Side-chain replacements in a nanobody against SsrA-binding protein

The target, bacterial SsrA-binding protein: MAAPVILNRKALHDYAILERYVGGLVLTGPEVKSLRAGAAHLQEAFCTFKEGELYLVNLYIAPYERAGYVEQAARRPRKVLLTRAELERLRGRLTQKGLTLIPLKLFFSERGWAKVELGLAEGKRKYDKRQALREREERREMERLQKRYRA

The starting nanobody, numbered sequentially rather than by an antibody scheme: EVQLLESGGGLVQPGGSLRLSCAASGRTFSIYVMGWFRQAPGKGREFVATIFVRVGTAYYGDSVKGRFTISRDNSKNTAYLQMNSLRAEDTAVYYCAAMVVVESDLNSPEYYDYWGQGTQVTVSS

Here is the predicted structure of the unmutated complex.
């Protein structure tokens, strides 16, 4: 059964990505099952340090069971595993310039470990965001027209 | 390659109900998300509902929450939209959509990879 990739392309419209990191993501067994079913999203998720450890907060992973699941458990903070050098670099960068660290995608490694790609990011100006959105919408419309003619 | 075909639209009185269906064909094993959007004349496509088809978790737009229910039958590769307590403002062409690449923004039509041709729903006295 192929494992999905969970993307966050909206973040690329809201932020300029300065650096990228790949870390391990600490999940429970049921959370791994949900992620393999593609039932997760990264909207509004971000990383923060707590007592020297890096956490991905507000990550949504749908409950694998359908019964009475509390929404807060679906968004519990999850620990991110990076090298010590990466953690020290990020801690320095995140305190200095109002930068943020956001998840760009979730995926599984070839060995089956859950991984997250993180972007060290700074916000784009409102003007640049409007221009990028307009260009994206124009591109999507052209693709739809092309699909109609090629069908 | 995925094809989506909507059915079940029609004319209904205010307060009535309709059930829309969206049958998927082709590489349906690749579908992770199915959703419904609607478009009234002169408006953009409005998010109505979406479902993670393999786990069944669903999300709704604010204007339809409590009145509409999305569901799926994976043995038929079909998603359903049960629309109850219909109002004139629900009049629109309803479109089914599918994601084969999971995007985090489930409410935005631009991230859905495949679309049906739409089915008209008209709520009128």
């Amino acid at each position: 059964m192929a494992a999905p990739v969970i993307l966050n392309r909206k973040a690329l419209h809201d932020y300029a990505i300065l650096e990228r990191y790949v870390g391990g993501l600490v999940l429970t067994g049921p959370e791994v099952k949900s992620l393999r079913a593609g039932a997760a999203h990264l909207q509004e998720a971000f990383c923060t340090f707590k007592e020297g450890e890096l956490y991905l907060v507000n990550l949504y992973i749908a409950p694998y069971e359908r019964a009475g699941y509390v929404e807060q458990a679906a968004r519990r903070p999850r620990k991110v595993l990076l090298t010590r050098a990466e953690l020290e670099r990020l801690r320095g960068r995140l305190t200095q310039k109002g930068l943020t660290l956001i998840p760009l995608k979730l995926f599984f490694s070839e060995r089956g470990w859950a991984k997250v790609e993180l972007g060290l990011a700074e916000g784009k100006r409102k003007y640049d965001k409007r221009q990028a959105l307009r260009e994206r919408e124009e591109r999507r419309e052209m693709e739809r027209l092309q699909k109609r003619y090629r069908a | 390659e995925v094809q989506l075909l909507e059915s079940g639209g029609g004319l209904v009185q205010p307060g009535g109900s309709l059930r829309l269906s969206c049958a998927a064909s082709g590489r349906t094993f690749s579908i992770y998300v199915m959703g419904w959007f609607r478009q009234a004349p002169g408006k953009g496509r409005e998010f109505v509902a979406t479902i993670f088809v393999r786990v069944g978790t669903a999300y709704y737009g604010d204007s339809v929450k409590g009145r509409f229910t999305i569901s799926r039958d994976n043995s038929k590769n079909t998603a359903y939209l049960q629309m109850n307590s219909l109002r004139a403002e629900d009049t629109a062409v309803y479109y089914c959509a599918a994601m084969v690449v999971v995007e985090s923004d489930l409410n935005s039509p631009e991230y859905y990879d495949y679309w049906g041709q739409g089915t008209q729903v008209t709520v009128s006295s």

All structures here, and all verdicts on whether binding rose, fell or held, were computed rather than measured.

The first mutant changed phenylalanine 52 to isoleucine and threonine 57 to isoleucine, both in the nanobody's CDR2. Phe52 had rested on the target's Gly38 and Ala39, while Thr57 had only grazed its Tyr60 and Ala62. The pair was predicted to impair binding severely. No reliable complex emerged. A flat ring may suit those small target residues better than a branched chain does, but either replacement could have been responsible.

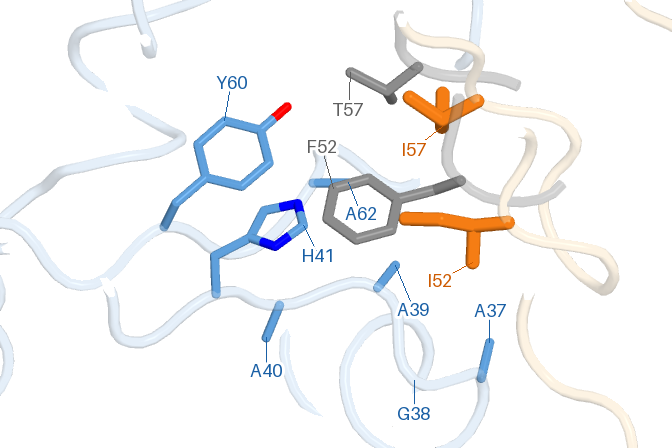
Phenylalanine 52 to isoleucine and threonine 57 to isoleucine near target Gly38, Ala39, Tyr60 and Ala62, with old side chains gray, new ones orange and target residues blue. In every panel, a dashed line is a polar contact in that particular model; the discussion ignores those that don't recur across predictions.

In CDR3 came aspartate 105 to phenylalanine with glutamate 110 to arginine. Asp105 had touched the target's Lys10, and Glu110 had lain against its helical Arg136 and Arg140, forming a salt bridge with Arg136. Predicted binding hardly moved. Phe105 met the target's Lys10 and Gln43, whereas Arg110 found no lasting partner. Either the salt bridge mattered little or the new ring made up for it.

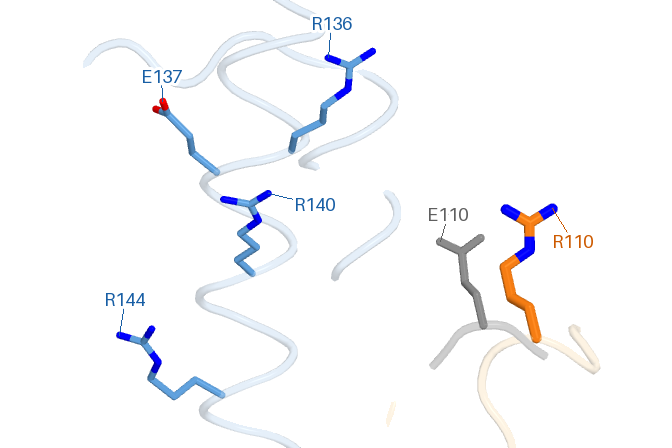
Glutamate 110 to arginine, with target Arg136, Glu137, Arg140 and Arg144.

Next was tyrosine 32 to leucine in CDR1, where the ring had covered the target's Pro4, Ala37 and Gly38. This was computed to be strongly unfavorable. Leucine reached only Pro4. The nanobody's Ser104 also lost hydrogen bonds to the backbone of target Leu7 and Leu42, though it gained one to Asn8, so the cost may have come partly from unsettling CDR3.

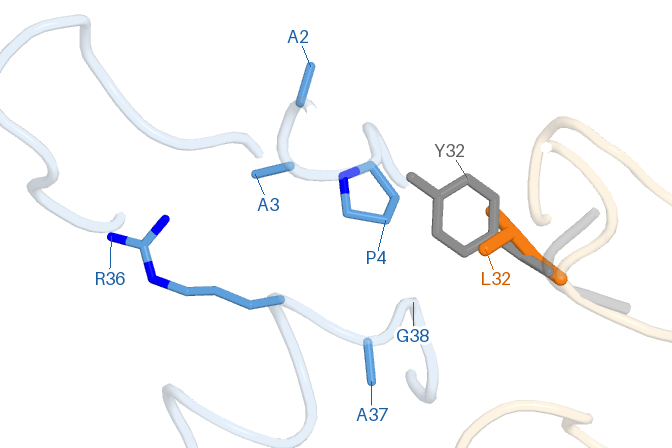
Tyrosine 32 to leucine, with target Pro4, Ala37 and Gly38.

Phenylalanine 52 to leucine was then paired with leucine 106 to valine. The ring had lain on the target's Gly38 and Ala39, and Leu106, in CDR3, had just brushed its His41 and Gln43. Computed binding was greatly impaired, and the model could not place the nanobody with confidence. Loss of the ring at 52 was again a suspect, although shortening residue 106 could have contributed.

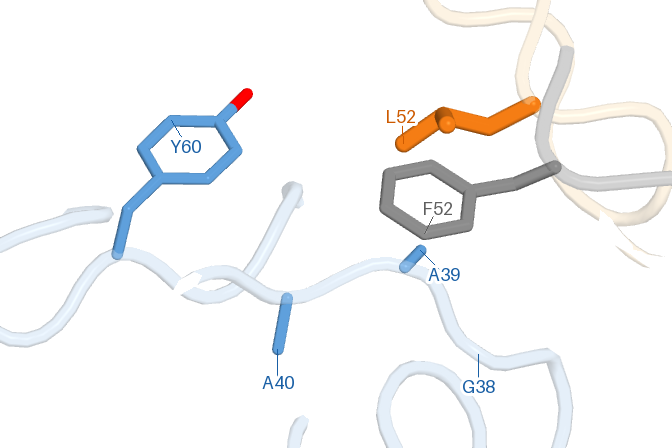
Phenylalanine 52 to leucine, with target Gly38, Ala39 and Ala40.

Phenylalanine 29 to serine removed a CDR1 ring that had no consistent contact with the target. The replacement was computed to be neutral. Serine came just within reach of the target's Met1, and the nanobody's Glu110 lost its salt bridge to Arg136 and its contact with Arg140. That suggested again that this salt bridge was dispensable.

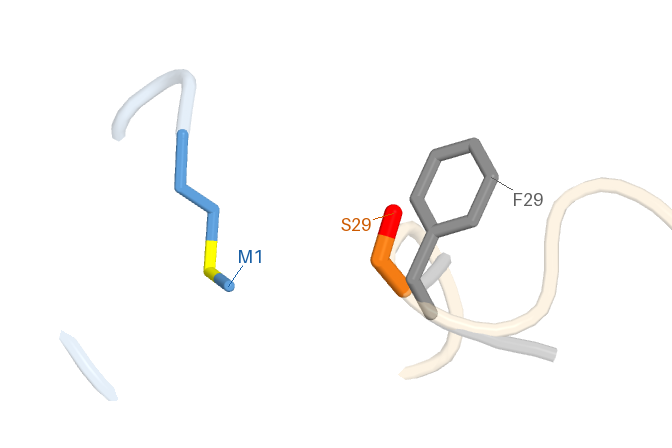
Phenylalanine 29 to serine, with target Met1.

The following mutant combined valine 55 to threonine with leucine 106 to tyrosine. Val55, in CDR2, had sat on the target's Ala39, and Leu106 had skimmed its His41 and Gln43. Together they were predicted to impair binding. Yet contacts grew: Thr55 added the target's Ala62, Tyr106 settled against His41 and Gln43, and the backbone of nanobody Ser104 bonded to Gln43. These gains did not explain the result. A polar hydroxyl between alanines might have been costly, but the threonine was not tested alone.

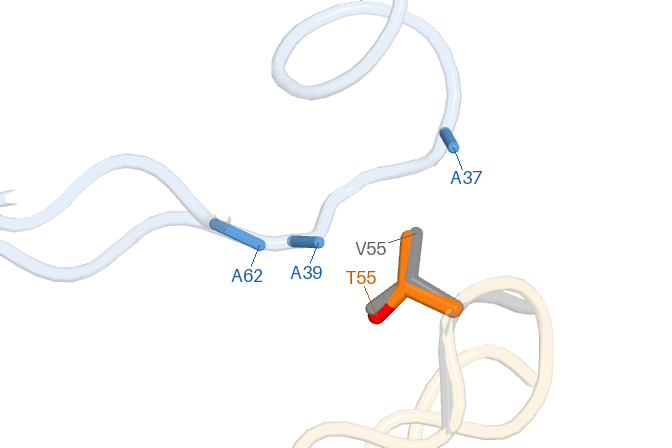
Valine 55 to threonine, with target Ala37, Ala39 and Ala62.

Glutamate 103 to aspartate shortened a CDR3 side chain by one carbon. Glu103 had leaned on the target's Leu7 and Arg9, making a salt bridge to Arg9 and a hydrogen bond to its backbone. The replacement was computed to be favorable, and this mutant became the working design. Aspartate kept all those interactions while the pose shifted. The nanobody's Val101 left Leu7, and its Glu110 gave up the salt bridge to Arg136 and the contact with Arg140. Perhaps the shorter, less flexible acid held the same partners at a lower cost in ordering.

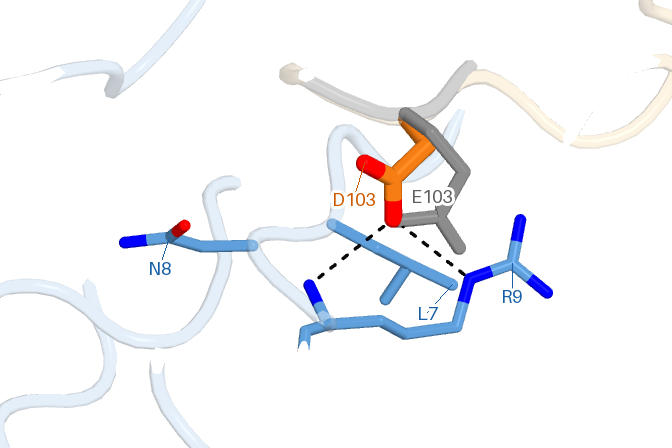
Glutamate 103 to aspartate, with target Leu7, Asn8 and Arg9.

On that background came tyrosine 32 to valine and aspartate 105 to leucine. Tyr32 had spanned the target's Pro4, Ala37 and Gly38, while Asp105 was only faintly touching its Lys10 and Gln43. The combination proved highly unfavorable in the computation. Val32 lost Ala37, although Leu105 lay closer against both its neighbors, and the nanobody's Thr57 and Val101 picked up target Ala62 and Leu7, respectively. Given the earlier leucine, a short branched chain at 32 was the likelier cause, though this pair could not establish it.

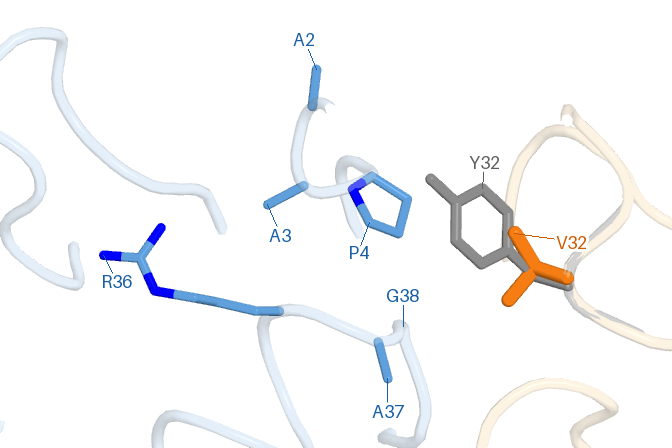
Tyrosine 32 to valine, with target Pro4, Ala37 and Gly38.

Serine 104 to aspartate altered a closely held CDR3 residue. Ser104 had nestled against the target's His41 and Leu42, pairing its backbone with that of Leu7 and making further hydrogen bonds to the backbone of Leu7 and Leu42. A large loss of binding was predicted, with no dependable pose. The site probably had little room for a bigger, charged group, which unlike a hydroxyl could not normally donate a hydrogen bond.

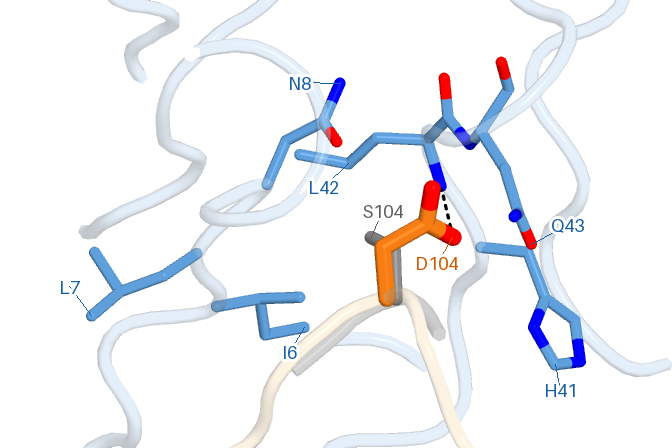
Serine 104 to aspartate, with target Leu7, Asn8, His41 and Leu42.

Serine 104 to valine put a nonpolar side chain in the same spot between the target's Leu7 and Leu42. It was computed to be very unfavorable. Valine preserved the backbone pairing with Leu7 and touched the target's Asn8, Leu42 and Gln43, but serine's other hydrogen bonds were gone. New contacts from nanobody Val101 to target Leu7, and from Val102 to Gly38, did not compensate. The site appeared to need a small hydroxyl that could satisfy the target's backbone.

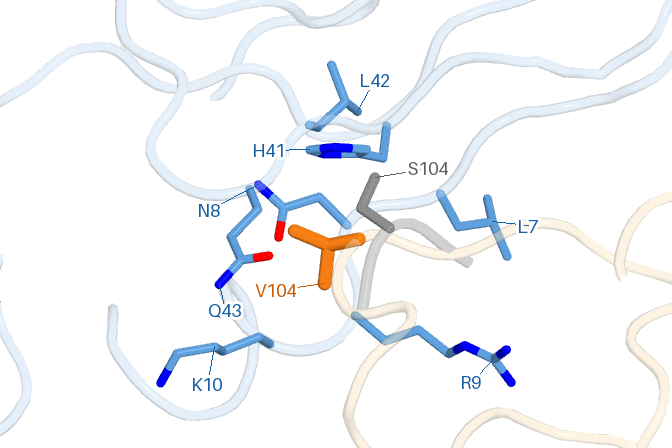
Serine 104 to valine, with target Leu7, Asn8, Leu42 and Gln43.

Phenylalanine 52 to isoleucine returned, this time with tyrosine 111 to histidine. Phe52 had covered the target's Gly38 and Ala39, and Tyr111, in CDR3, had rested against its Arg9. The mutant was predicted to impair binding sharply and gave no trustworthy arrangement of the complex. Every aliphatic residue tried at 52 had now fared this way, which pointed to the ring, although each had carried a second replacement.

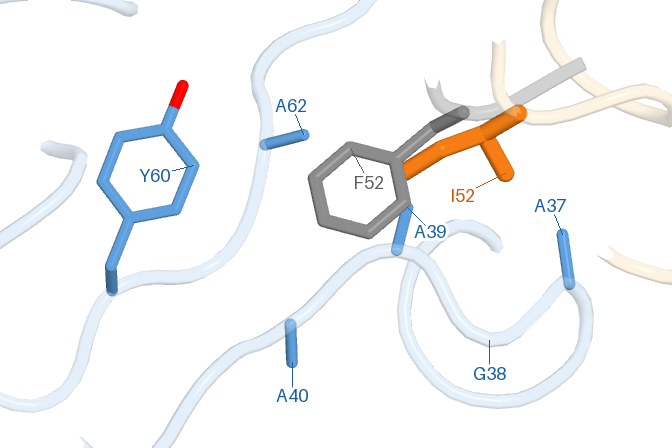
Phenylalanine 52 to isoleucine, with target Gly38, Ala39 and Tyr60.

Aspartate 103 to tyrosine exchanged the acid that bound the target's Arg9 and touched its Leu7 for a neutral ring. The computed effect was heavily unfavorable, and the nanobody's position became uncertain. Since both acids had held Arg9 by its charge and its backbone, the likely reason was the missing carboxylate, perhaps compounded by tyrosine's bulk.

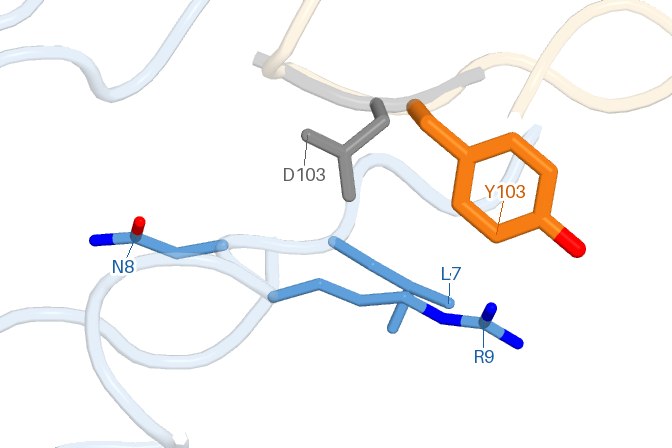
Aspartate 103 to tyrosine, with target Leu7, Asn8 and Arg9.

Leucine 106 to phenylalanine enlarged a side chain that now scarcely reached the target's His41. This was predicted to improve binding and was carried into the working design. The ring lay against His41, and the pose shifted. Nanobody Tyr59 gained a hydrogen bond to His41, the Ser104 backbone gained one to target Gln43, and Phe29 reached target Met1, while Phe52 left Gly38. A broad aromatic face probably met the histidine better than leucine could.

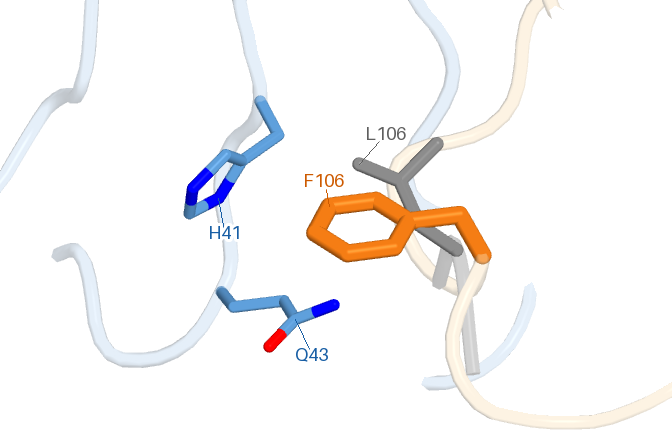
Leucine 106 to phenylalanine, with target His41 and Gln43 and the old binder laid onto the new pose.

Then came phenylalanine 52 to tyrosine together with tyrosine 59 to histidine, both in CDR2. Phe52 had been touching the target's Ala39, and Tyr59 had lain on its Tyr60 while hydrogen bonding to His41. The computation was favorable, so both replacements joined the working design. Tyr52 stayed on Ala39, and His59 stayed on Tyr60 without the hydrogen bond. The nanobody's Phe106 extended to target Gln43, and its Tyr32 lost Gly38. Keeping rings at both sites may have preserved the fit, but the contacts did not clearly explain the gain, and neither replacement could be credited alone.

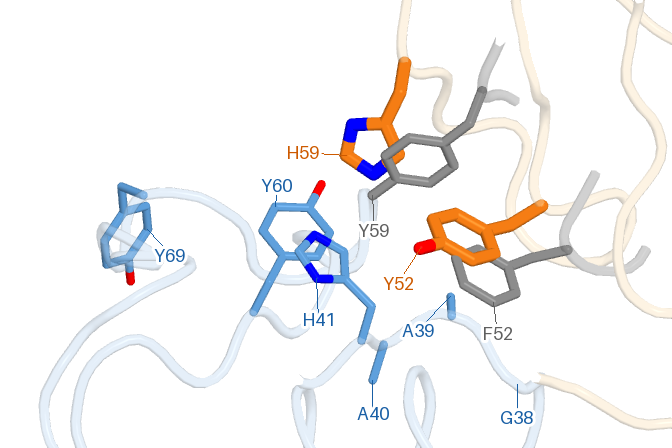
Phenylalanine 52 to tyrosine and tyrosine 59 to histidine, with target Ala39, His41 and Tyr60.

Tyrosine 32 to glutamate put a charge where the ring now touched the target's Pro4 and Ala37. Binding was predicted to stay about the same, and the working design kept its tyrosine. Glu32 retained only Pro4, and nanobody Phe29 and Val55 lost their contacts with target Met1 and Ala39. However, the nanobody's Arg54 reached Met1 and formed hydrogen bonds to the backbone of target Ala2 and Arg36, which may have offset those losses.

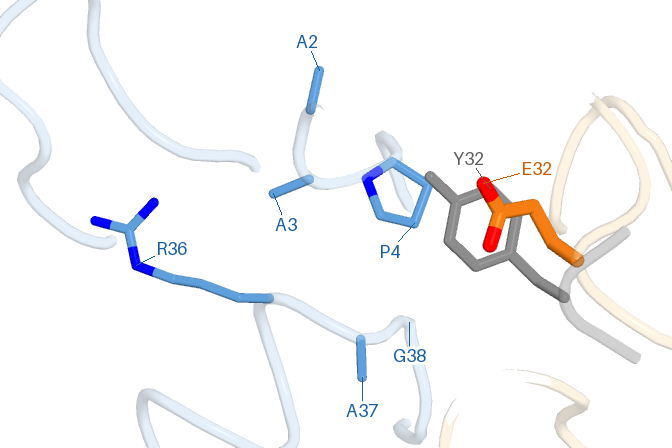
Tyrosine 32 to glutamate, with target Ala2, Pro4, Arg36 and Ala37.

Phenylalanine 106 to tyrosine added a hydroxyl to the ring lying on the target's His41 and Gln43. It was computed to make little difference and was not kept. Tyrosine touched the same residues, so the ring seemed to be what counted. This also cast more suspicion on threonine 55 in the earlier mutant containing Tyr106, though the background had since changed.

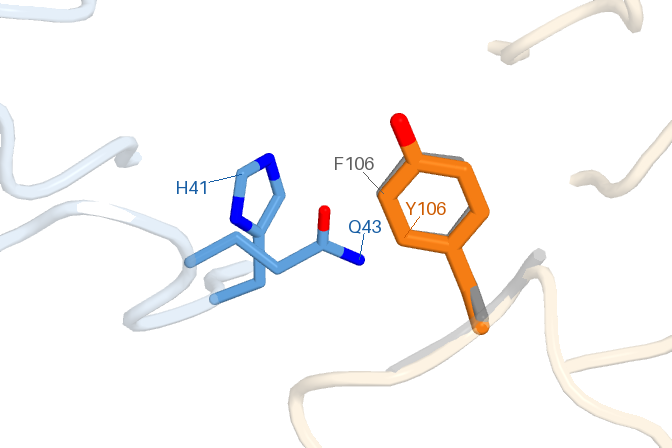
Phenylalanine 106 to tyrosine, with target His41 and Gln43.

Tyrosine 32 to methionine placed a flexible chain where the ring met the target's Pro4 and Ala37. Predicted binding was essentially preserved, and the working design stood. Methionine maintained both contacts. Like glutamate, it is longer before any branching than leucine or valine and may have adapted more easily. Alternatively, the position may have become more forgiving as the pose shifted.

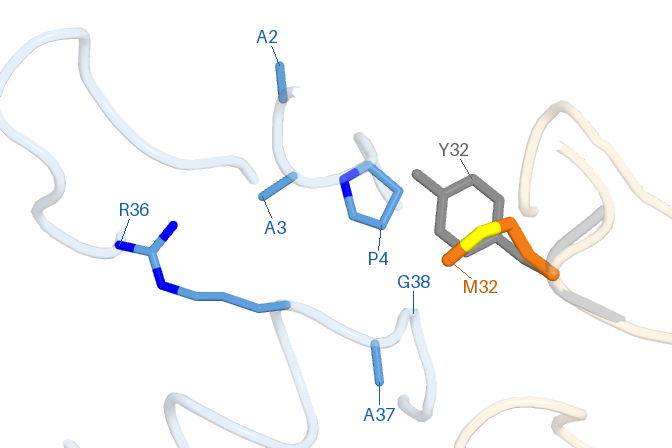
Tyrosine 32 to methionine, with target Pro4, Arg36 and Ala37.

Phenylalanine 106 to tryptophan set a larger ring system against the target's His41 and Gln43, both of which phenylalanine had touched. The computed effect was neutral. Tryptophan kept those contacts and added a hydrogen bond to His41, perhaps one worth little more than the bond to water it displaced.

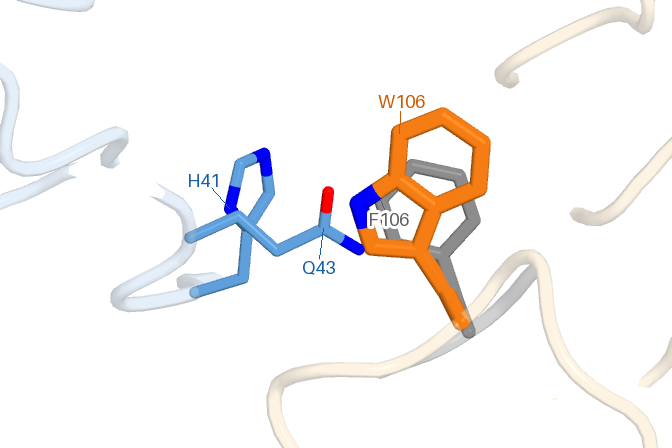
Phenylalanine 106 to tryptophan, with target His41 and Gln43.

The best design overall therefore carried glutamate 103 to aspartate, leucine 106 to phenylalanine, phenylalanine 52 to tyrosine and tyrosine 59 to histidine. It was predicted to bind far better than the starting nanobody, with a confidently modelled interface.

Its sequence was: EVQLLESGGGLVQPGGSLRLSCAASGRTFSIYVMGWFRQAPGKGREFVATIYVRVGTAHYGDSVKGRFTISRDNSKNTAYLQMNSLRAEDTAVYYCAAMVVVDSDFNSPEYYDYWGQGTQVTVSS

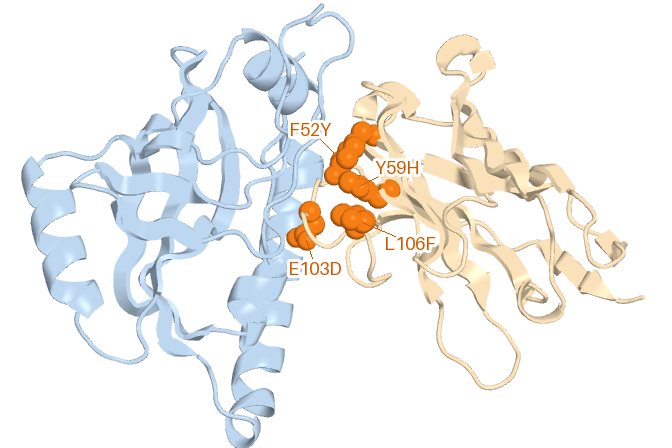
The whole final complex, with the target pale blue, the binder pale orange and side chains that differ from the start as orange spheres.

Taken together, the predictions favored a nanobody anchored by CDR3. Its Val102 and Ser104 paired with the backbone of target Leu7, and the small hydroxyl at 104 served the backbone around Leu7 and Leu42. Position 103 wanted an acid facing the target's Arg9, preferably aspartate. Position 106 wanted an aromatic ring over the target's His41 and Gln43, with phenylalanine, tyrosine and tryptophan about equal.

In CDR2, the predictions favored a ring at 52 over the target's Ala39, with Tyr52 and His59 the best pairing tried and the latter resting on target Tyr60. Nanobody position 32, beside the target's Pro4 and Ala37, accepted tyrosine, methionine or glutamate in the later pose. Binder position 29 and the salt bridge from Glu110 to target Arg136 seemed to matter little.

The predictions argued against aspartate or valine at nanobody position 104, tyrosine at 103 and, at least in the earlier pose, leucine at 32. On the weaker evidence of paired replacements, they also disfavored aliphatic residues at 52, valine at 32 and threonine at 55. Extra contacts alone did not reliably improve predicted binding, least of all when they came at the expense of hydrogen bonds to the target's backbone.